# A nanobody against a HigA2-like helix-turn-helix protein

The starting design was a 122-residue nanobody, modelled against a HigA2-like helix-turn-helix domain-containing protein from Pseudomonadota.

Target sequence: MSVEHITPAGGNIFADLGFAPEEAANLLVRAQLMRELSSILKTRFSTQEEAATALDVSQARISDLYRGKIGRFTVDMLINLLSRVGRSVEVHIKAAA

Starting nanobody: QVQLAESGGGLVQAGGSLRLSCAASGRIDDFNVMGWFRQAPGKERDFVAGILWDENLTYYADSVKGRFTITRDNYKNTLYLQMDSLKPEDTAVYYCKGVRINIPTGTFASVWGQGTLVTVSS

Predicted complex (target, then binder):
């Protein structure tokens, strides 16, 4: 039986999948940065090759991004890539519920 | 849509071993995360073990660490759970779950198998 699950605001899909709280928090931020980067690249470029050239990364890296290969990215890497497309990252820290 | 089917459950004595299999009807590596869950009678479905598929990064519930081993086989399109040193409290229906994360939309889709019963007798 197939079930589609949309992550609600304030939720953490990685916690729901059994990741430890520290790891789930990191993965959630990583996924959010990957989503923002992916949105920008898909808006600006027609092909993955064009996006890869613009970011000075391999086309395989862009494919991994679009395919959600979250374990192949770090927060550091994603902040750098967003900077290359003209986005600065602003951090807001709030208390865990 | 990819479907998952578990097998390998059965009756086993405490201290024994079983290996569960989860076969996919399509490409199993389309899932970003896979895992095993279990549901004992009258209880909620609990996490057992998971794997971040392409990175072969595994993680376990504390109650099974050191006794259970999750592994993958992309070639056979199959996820496994090796269960050793089984205890009566491991008795449950075991479910395989696959998750595909759609980063551009911020969504995910999950697929559950139908489950396989494991009974551990004392």

All structures, and every judgment that a change strengthened, weakened or preserved binding, came from computation rather than measurement. Numbering runs sequentially along each chain, without an antibody scheme.

The nanobody surrounded the target's L17 with V33 from CDR1, F47 from the framework and V99 from CDR3, while Y59 of CDR2 hydrogen-bonded to that leucine's backbone. Further along CDR3, I101 met target F14, I103 lay against a helix bearing A31, M34 and R35, and F108 reached the target's N-terminal stretch. At a more polar edge, binder N32 hydrogen-bonded to the backbone of target R67 and G68, and binder D54 formed a salt bridge with target K69.

Each variant was built on and compared with the template, the best design so far, which was initially the starting nanobody.

## CDR2 and the target's L17–F19 segment

The predicted grip of the N32F/Y59F variant on the target loosened sharply. Both mutations removed groups that had hydrogen-bonded to the target's backbone: the amide of N32 at R67 and G68, and the hydroxyl of Y59 at L17. Phenylalanine could replace neither bond, but no reliable pose emerged to show which change mattered more.

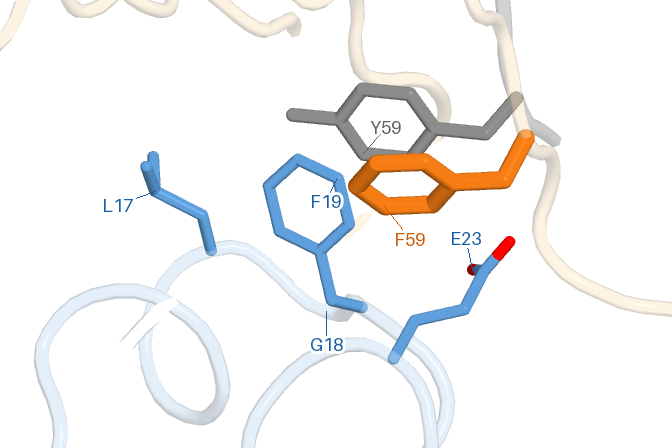
Y59F near target L17, G18, F19 and E23, with the old side chain gray, the new one orange and the target's residues blue. Throughout, dashed lines are the polar contacts of just the one model drawn; the text follows the consensus of the predictions, so the two can differ.

Next came Y59F/V111A, which was predicted to hurt binding. F59 still rested on target F19 but lost the bond to L17 and the contact with G18. Position 111 in CDR3 only grazed the target's N-terminus as either residue. Lost anchoring at 59 was the more visible explanation, and new contacts elsewhere apparently did not compensate.

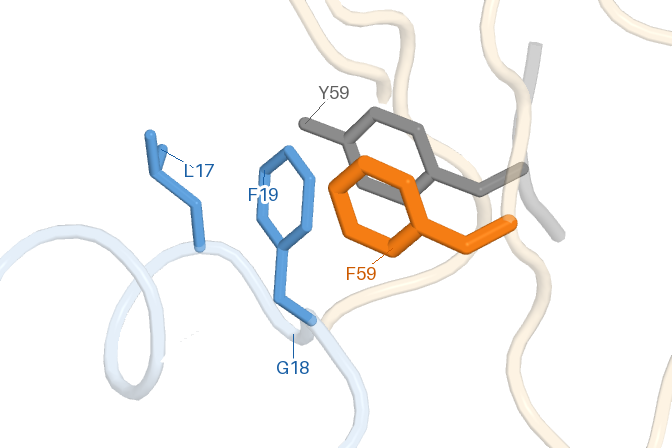
Y59F beside target L17, G18 and F19.

By the model's reckoning, L52F/L57P was a far weaker binder than the template. In CDR2, L52 had only brushed target I70 and G71, and L57 had made no lasting contact. The variant could not be placed with confidence. Proline restricts the backbone and removes an amide hydrogen, so it may have distorted the loop, although crowding by F52 was also possible.

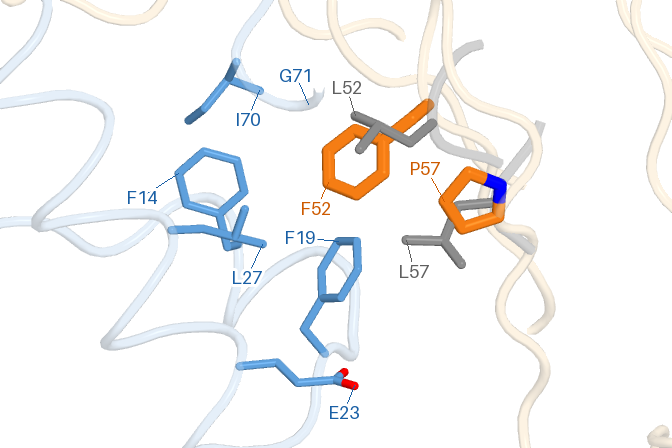
L52F and L57P, with target F14, F19, E23, L27, I70 and G71.

When L52W/F108H was evaluated, the result was a looser predicted binder. The large indole at 52 gained packing against target F19, L27 and I70. In CDR3, however, the more polar H108 kept only I13 of the phenylalanine's partners, losing H5 and I6, and binder N32 lost its bond to target R67. Added packing in one loop thus did not ensure a better interface overall.

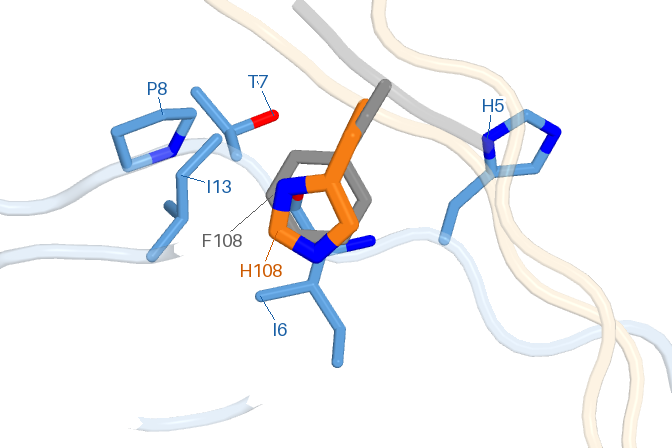
F108H near target H5, I6, T7, P8 and I13.

The modelled hold of D54S/Y59F on the target also slackened. Serine gave up the aspartate's salt bridge with target K69 and lay against R72 instead. F59 preserved the packing on target G18 and F19, but not the bond to L17. Either polar loss could have contributed, and the starting design remained the template.

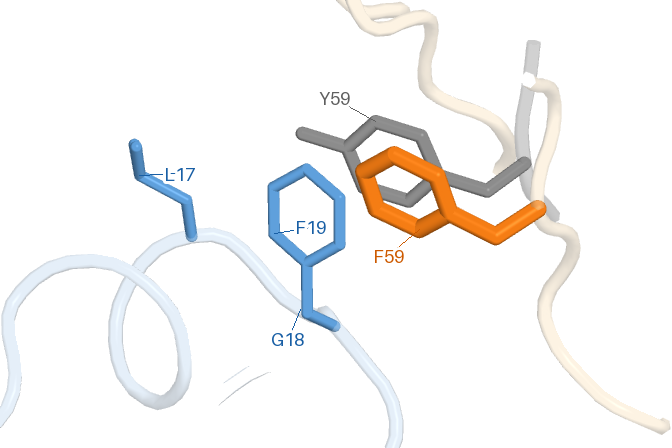
Y59F against target L17, G18 and F19.

## CDR3, the helical face and neighboring contacts

G106I/F108L was predicted to help binding. Lacking a side chain, G106 had scarcely reached target R35, whereas isoleucine packed against I13, A31, Q32 and R35. The smaller L108 left target H5 and I6, kept I13 and added L17. The pose shifted, with binder V33 gaining target F19 and binder N32 losing its bond to R67.

Filling unused space at 106 was a plausible source of the gain, since even polar residues such as glutamine and arginine offer methylene groups for packing. The two mutations were not tested apart, and both entered the template.

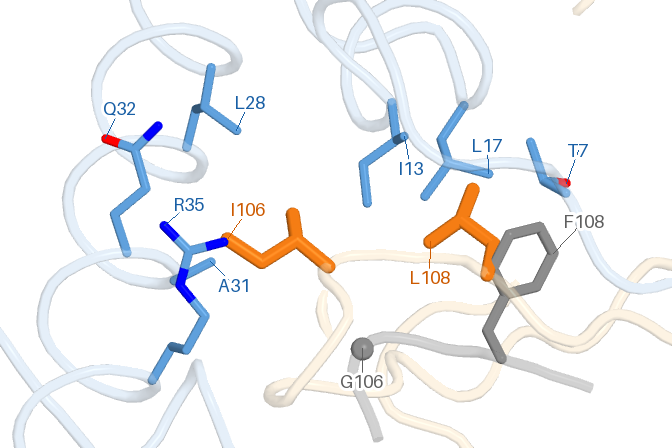
G106I and F108L among target I13, L17, L28, A31, Q32 and R35.

The model rated D54V/S110N about as good a binder as this new template. D54, which by then formed its salt bridge with target R72, became a valine resting on K69. Position 110 stayed at the fringe, near target E4. New hydrogen bonds from binder N32 and E55 to the target's backbone may have offset the losses, suggesting that a charge at 54 was dispensable. The variant was not kept.

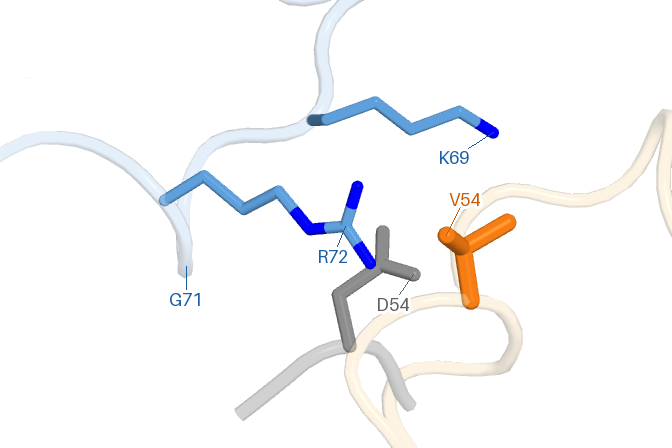
D54V beside target K69, G71 and R72.

Evaluation of Y59V/K97H/I103R gave a much looser predicted binder, with no trustworthy pose. Valine lacked the ring and hydroxyl that had engaged target L17–F19, while K97 had made only glancing contact with L17. Arginine at 103 put a positive charge where isoleucine had packed on target A31, M34, R35 and G68. Repulsion from R35 was conceivable, but could not be separated from the other changes.

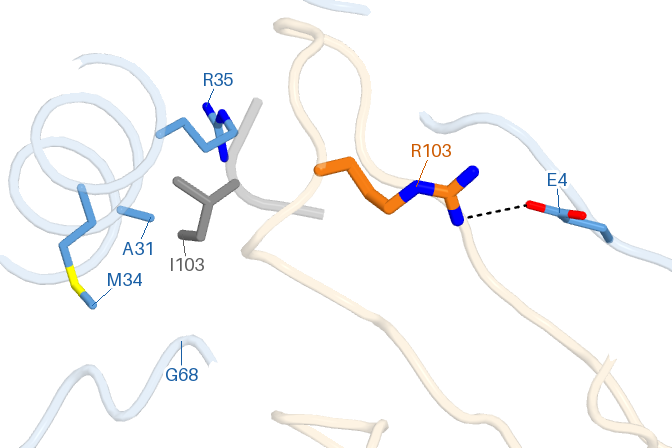
I103R near target A31, M34, R35 and G68.

The computed grip of D29E/Y59M weakened greatly, again without a dependable pose. D29 in CDR1 had bonded to target K69 through its own backbone, which glutamate could in principle also do. Suspicion therefore fell more on the flexible methionine, which lacked both the flat ring and the hydrogen-bond donor of Y59.

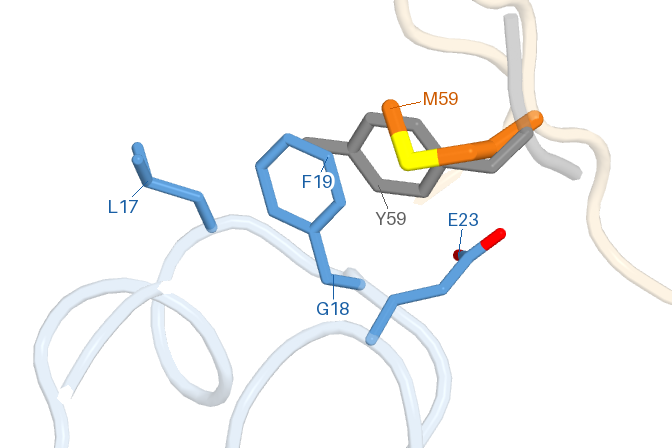
Y59M near target L17, G18, F19 and E23.

Turning to D54Q/I106W/L108I, the prediction was that it impaired binding. Q54 replaced the salt bridge to target R72 with a hydrogen bond. W106 reached target L28 and kept A31 and R35, but lost I13 and Q32, while I108 lost L17. The template's aliphatic pair may have fitted this surface better than an indole and a residue branched closer to the backbone.

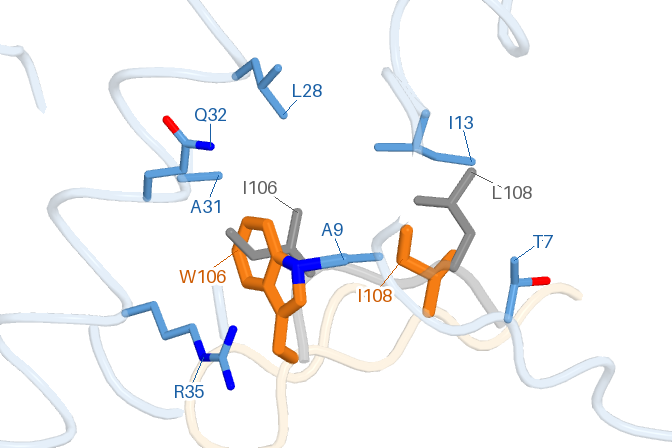
I106W and L108I with target I13, L28, A31, Q32 and R35.

As the model saw it, Y59F/I103L bound about as well as the template. L103 retained target A31, M34 and G68, though not R35. F59 again lost the bond to target L17 while covering G18 and F19, and binder L52 and L57 picked up target F19 and E23, respectively. The hydroxyl at 59 was therefore not indispensable in this setting, perhaps because neighboring contacts made up for it. The template was unchanged.

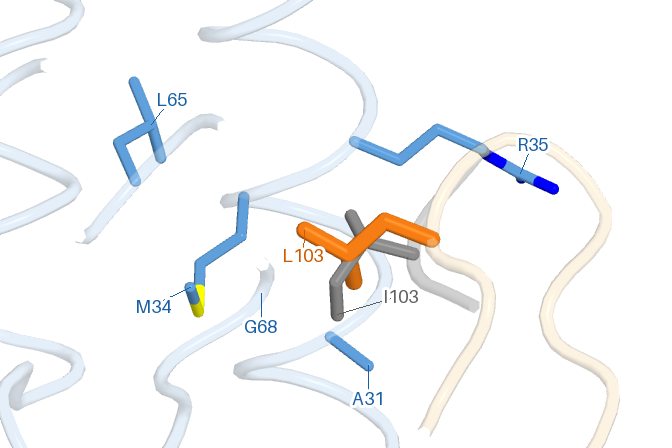
I103L against target A31, M34, R35, L65 and G68.

## The target's R67–R72 segment and the interface rim

With E55N/L57Y under evaluation, the outcome was a tighter predicted binder. N55 traded the glutamate's salt bridge with target R30 for packing and a hydrogen bond at the G71 backbone. Y57 brought a ring onto target F19, where leucine had made no stable contact. Binder D54 also exchanged its salt bridge with R72 for bonds to the backbone of target I70 and G71.

Exposed salt bridges often contribute little because water competes for both charges, so backbone bonds and aromatic packing may have been the better bargain. Both mutations were carried forward.

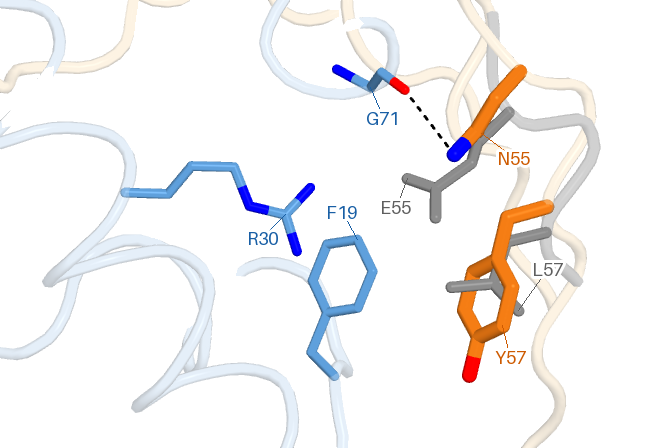
E55N and L57Y with target F19, R30 and G71.

The expected grip of D54Q/L108Y neither tightened nor loosened appreciably. Y108 kept target I13 and L17, added D16 and hydrogen-bonded to H5. Q54 lay along target K69 and R72 but lost the aspartate's backbone bonds. Binder D30 gained a salt bridge with target R67, while binder F47 left L17. Gains and losses seemed to cancel, and the template stood.

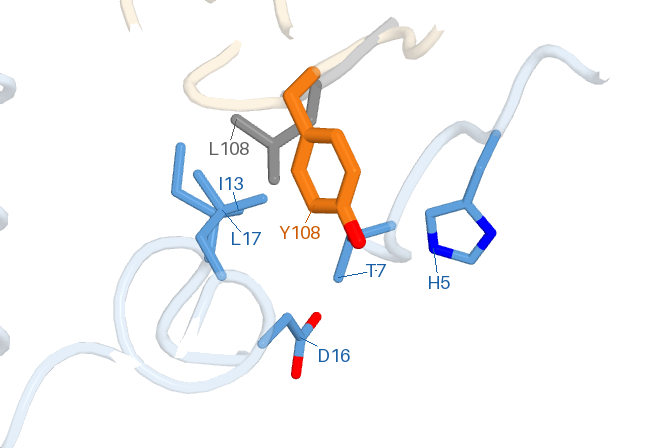
L108Y among target H5, T7, I13, D16 and L17.

Then came N32T/I101E/P104Y, predicted to hurt binding severely. T32 lost the bond to the backbone of target G68, and E101 no longer packed on F14, as might be expected of a carboxylate facing a nonpolar ring. Y104 made extensive new contacts with target R35, S38, Y66 and G68 and bonded to the L65 backbone. Yet its neighbors I103 and I106 both lost packing, suggesting that replacing the proline, or introducing the charge, had unsettled CDR3.

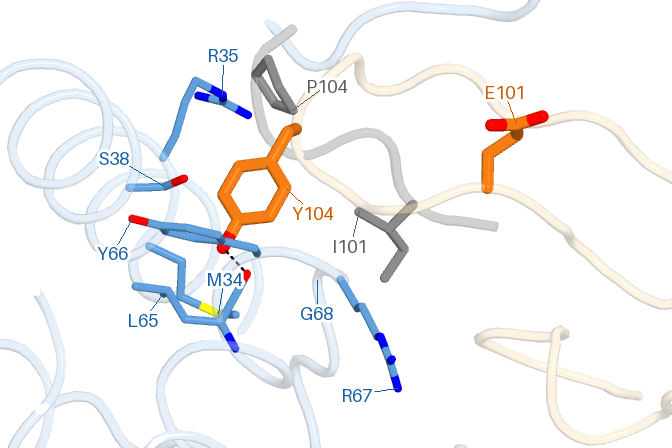
I101E and P104Y near target M34, R35, S38, L65, Y66 and G68.

By the model's estimate, N32S/D54Q/A109D was a stronger binder than the template. Serine preserved the bond to the G68 backbone that threonine had lost. Q54 again packed on target K69 and R72 without the aspartate's backbone bonds, and D109 made no persistent contact. The pose shifted, binder D30 formed a salt bridge with target R67, and binder I103 left A31.

These contacts did not clearly explain the gain, since both Q54 and that salt bridge had appeared in the neutral D54Q/L108Y variant. All three mutations joined the template.

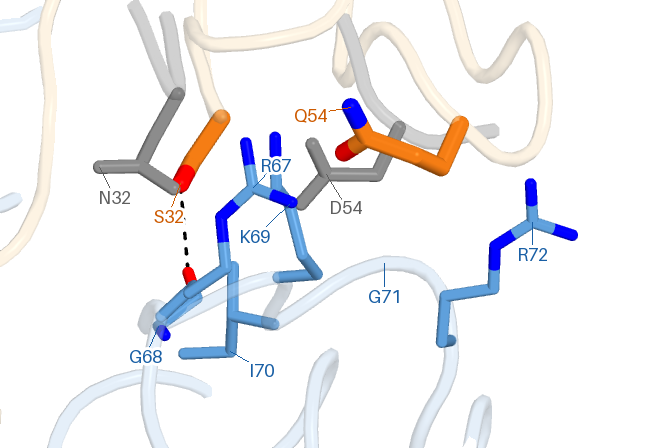
N32S and D54Q along the target's R67–R72 segment.

Put to the same evaluation, Y57F/Y59W emerged as a looser predicted binder. F57 kept the tyrosine's contact with target E23 and added F19. W59 covered G18 and F19 and bonded to the backbone of both L17 and G18. Only the packing of binder V33 on target F19 disappeared, so the contacts accounted poorly for the decline.

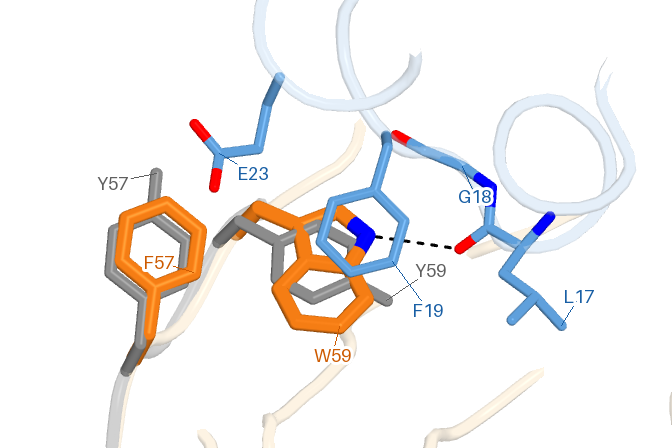
Y57F and Y59W beside target L17, G18, F19 and E23.

The predicted hold of Y59M/I106F/T107I fell off steeply. M59 touched only target F19, losing G18 and the bond to L17. F106 kept its helical contacts and extended to target H5 and I6, forming a backbone bond with the latter, while I107 reached V3. Meanwhile binder V33, I101 and I103 lost target L17, I70 and G68, respectively. Contacts with the N-terminal stretch seemed a poor exchange for central packing, and the template was retained.

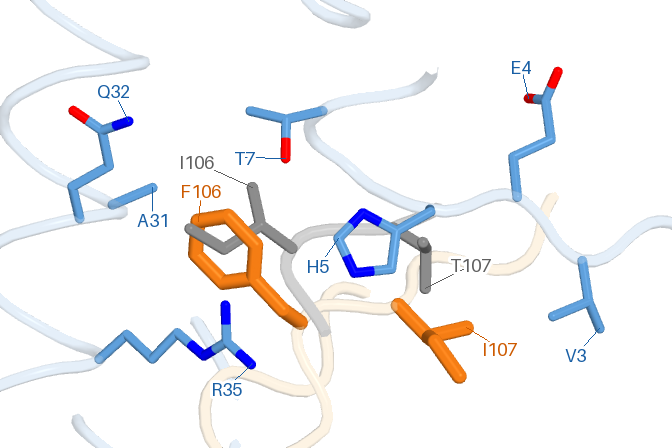
I106F and T107I with target V3, E4, H5, A31, Q32 and R35.

## The assembled interface

The best design carried N32S/D54Q/E55N/L57Y/G106I/F108L/A109D. It was predicted to bind far better than the starting nanobody, with a confidently modelled interface.

Final nanobody: QVQLAESGGGLVQAGGSLRLSCAASGRIDDFSVMGWFRQAPGKERDFVAGILWQNNYTYYADSVKGRFTITRDNYKNTLYLQMDSLKPEDTAVYYCKGVRINIPTITLDSVWGQGTLVTVSS

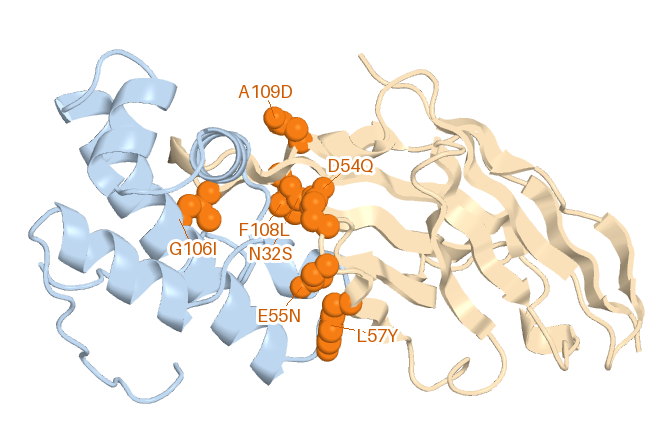
The whole final complex, with the target pale blue, the nanobody pale orange and the side chains that differ from the start as orange spheres.

The predictions favored a hydrophobic enclosure around target L17, supplied by binder V33, F47, V99 and L108, with Y59 bonding to its backbone and covering G18 and F19. Phenylalanine at 59 was tolerated in one combination, but every variant with valine, methionine or tryptophan there fared worse. In CDR3 they favored aliphatic side chains: isoleucine at 101 against target F14 and I70, isoleucine or leucine at 103 against M34, and isoleucine at 106 against A31, Q32 and R35.

Along the target's R67–R72 segment, the preferred design used small polar residues to bind backbone, S32 at G68 and N55 at G71, supported by the salt bridge from binder D30 to target R67. Position 54 did not need a charge, and tyrosine at 57 suited the rim near target F19 and E23.

Since mutations always came in combination, the cautions remained inferences. The predictions argued against charges at 101 or 103, proline at 57, aromatic bulk at 32 or 106, and new peripheral contacts made at the expense of central packing.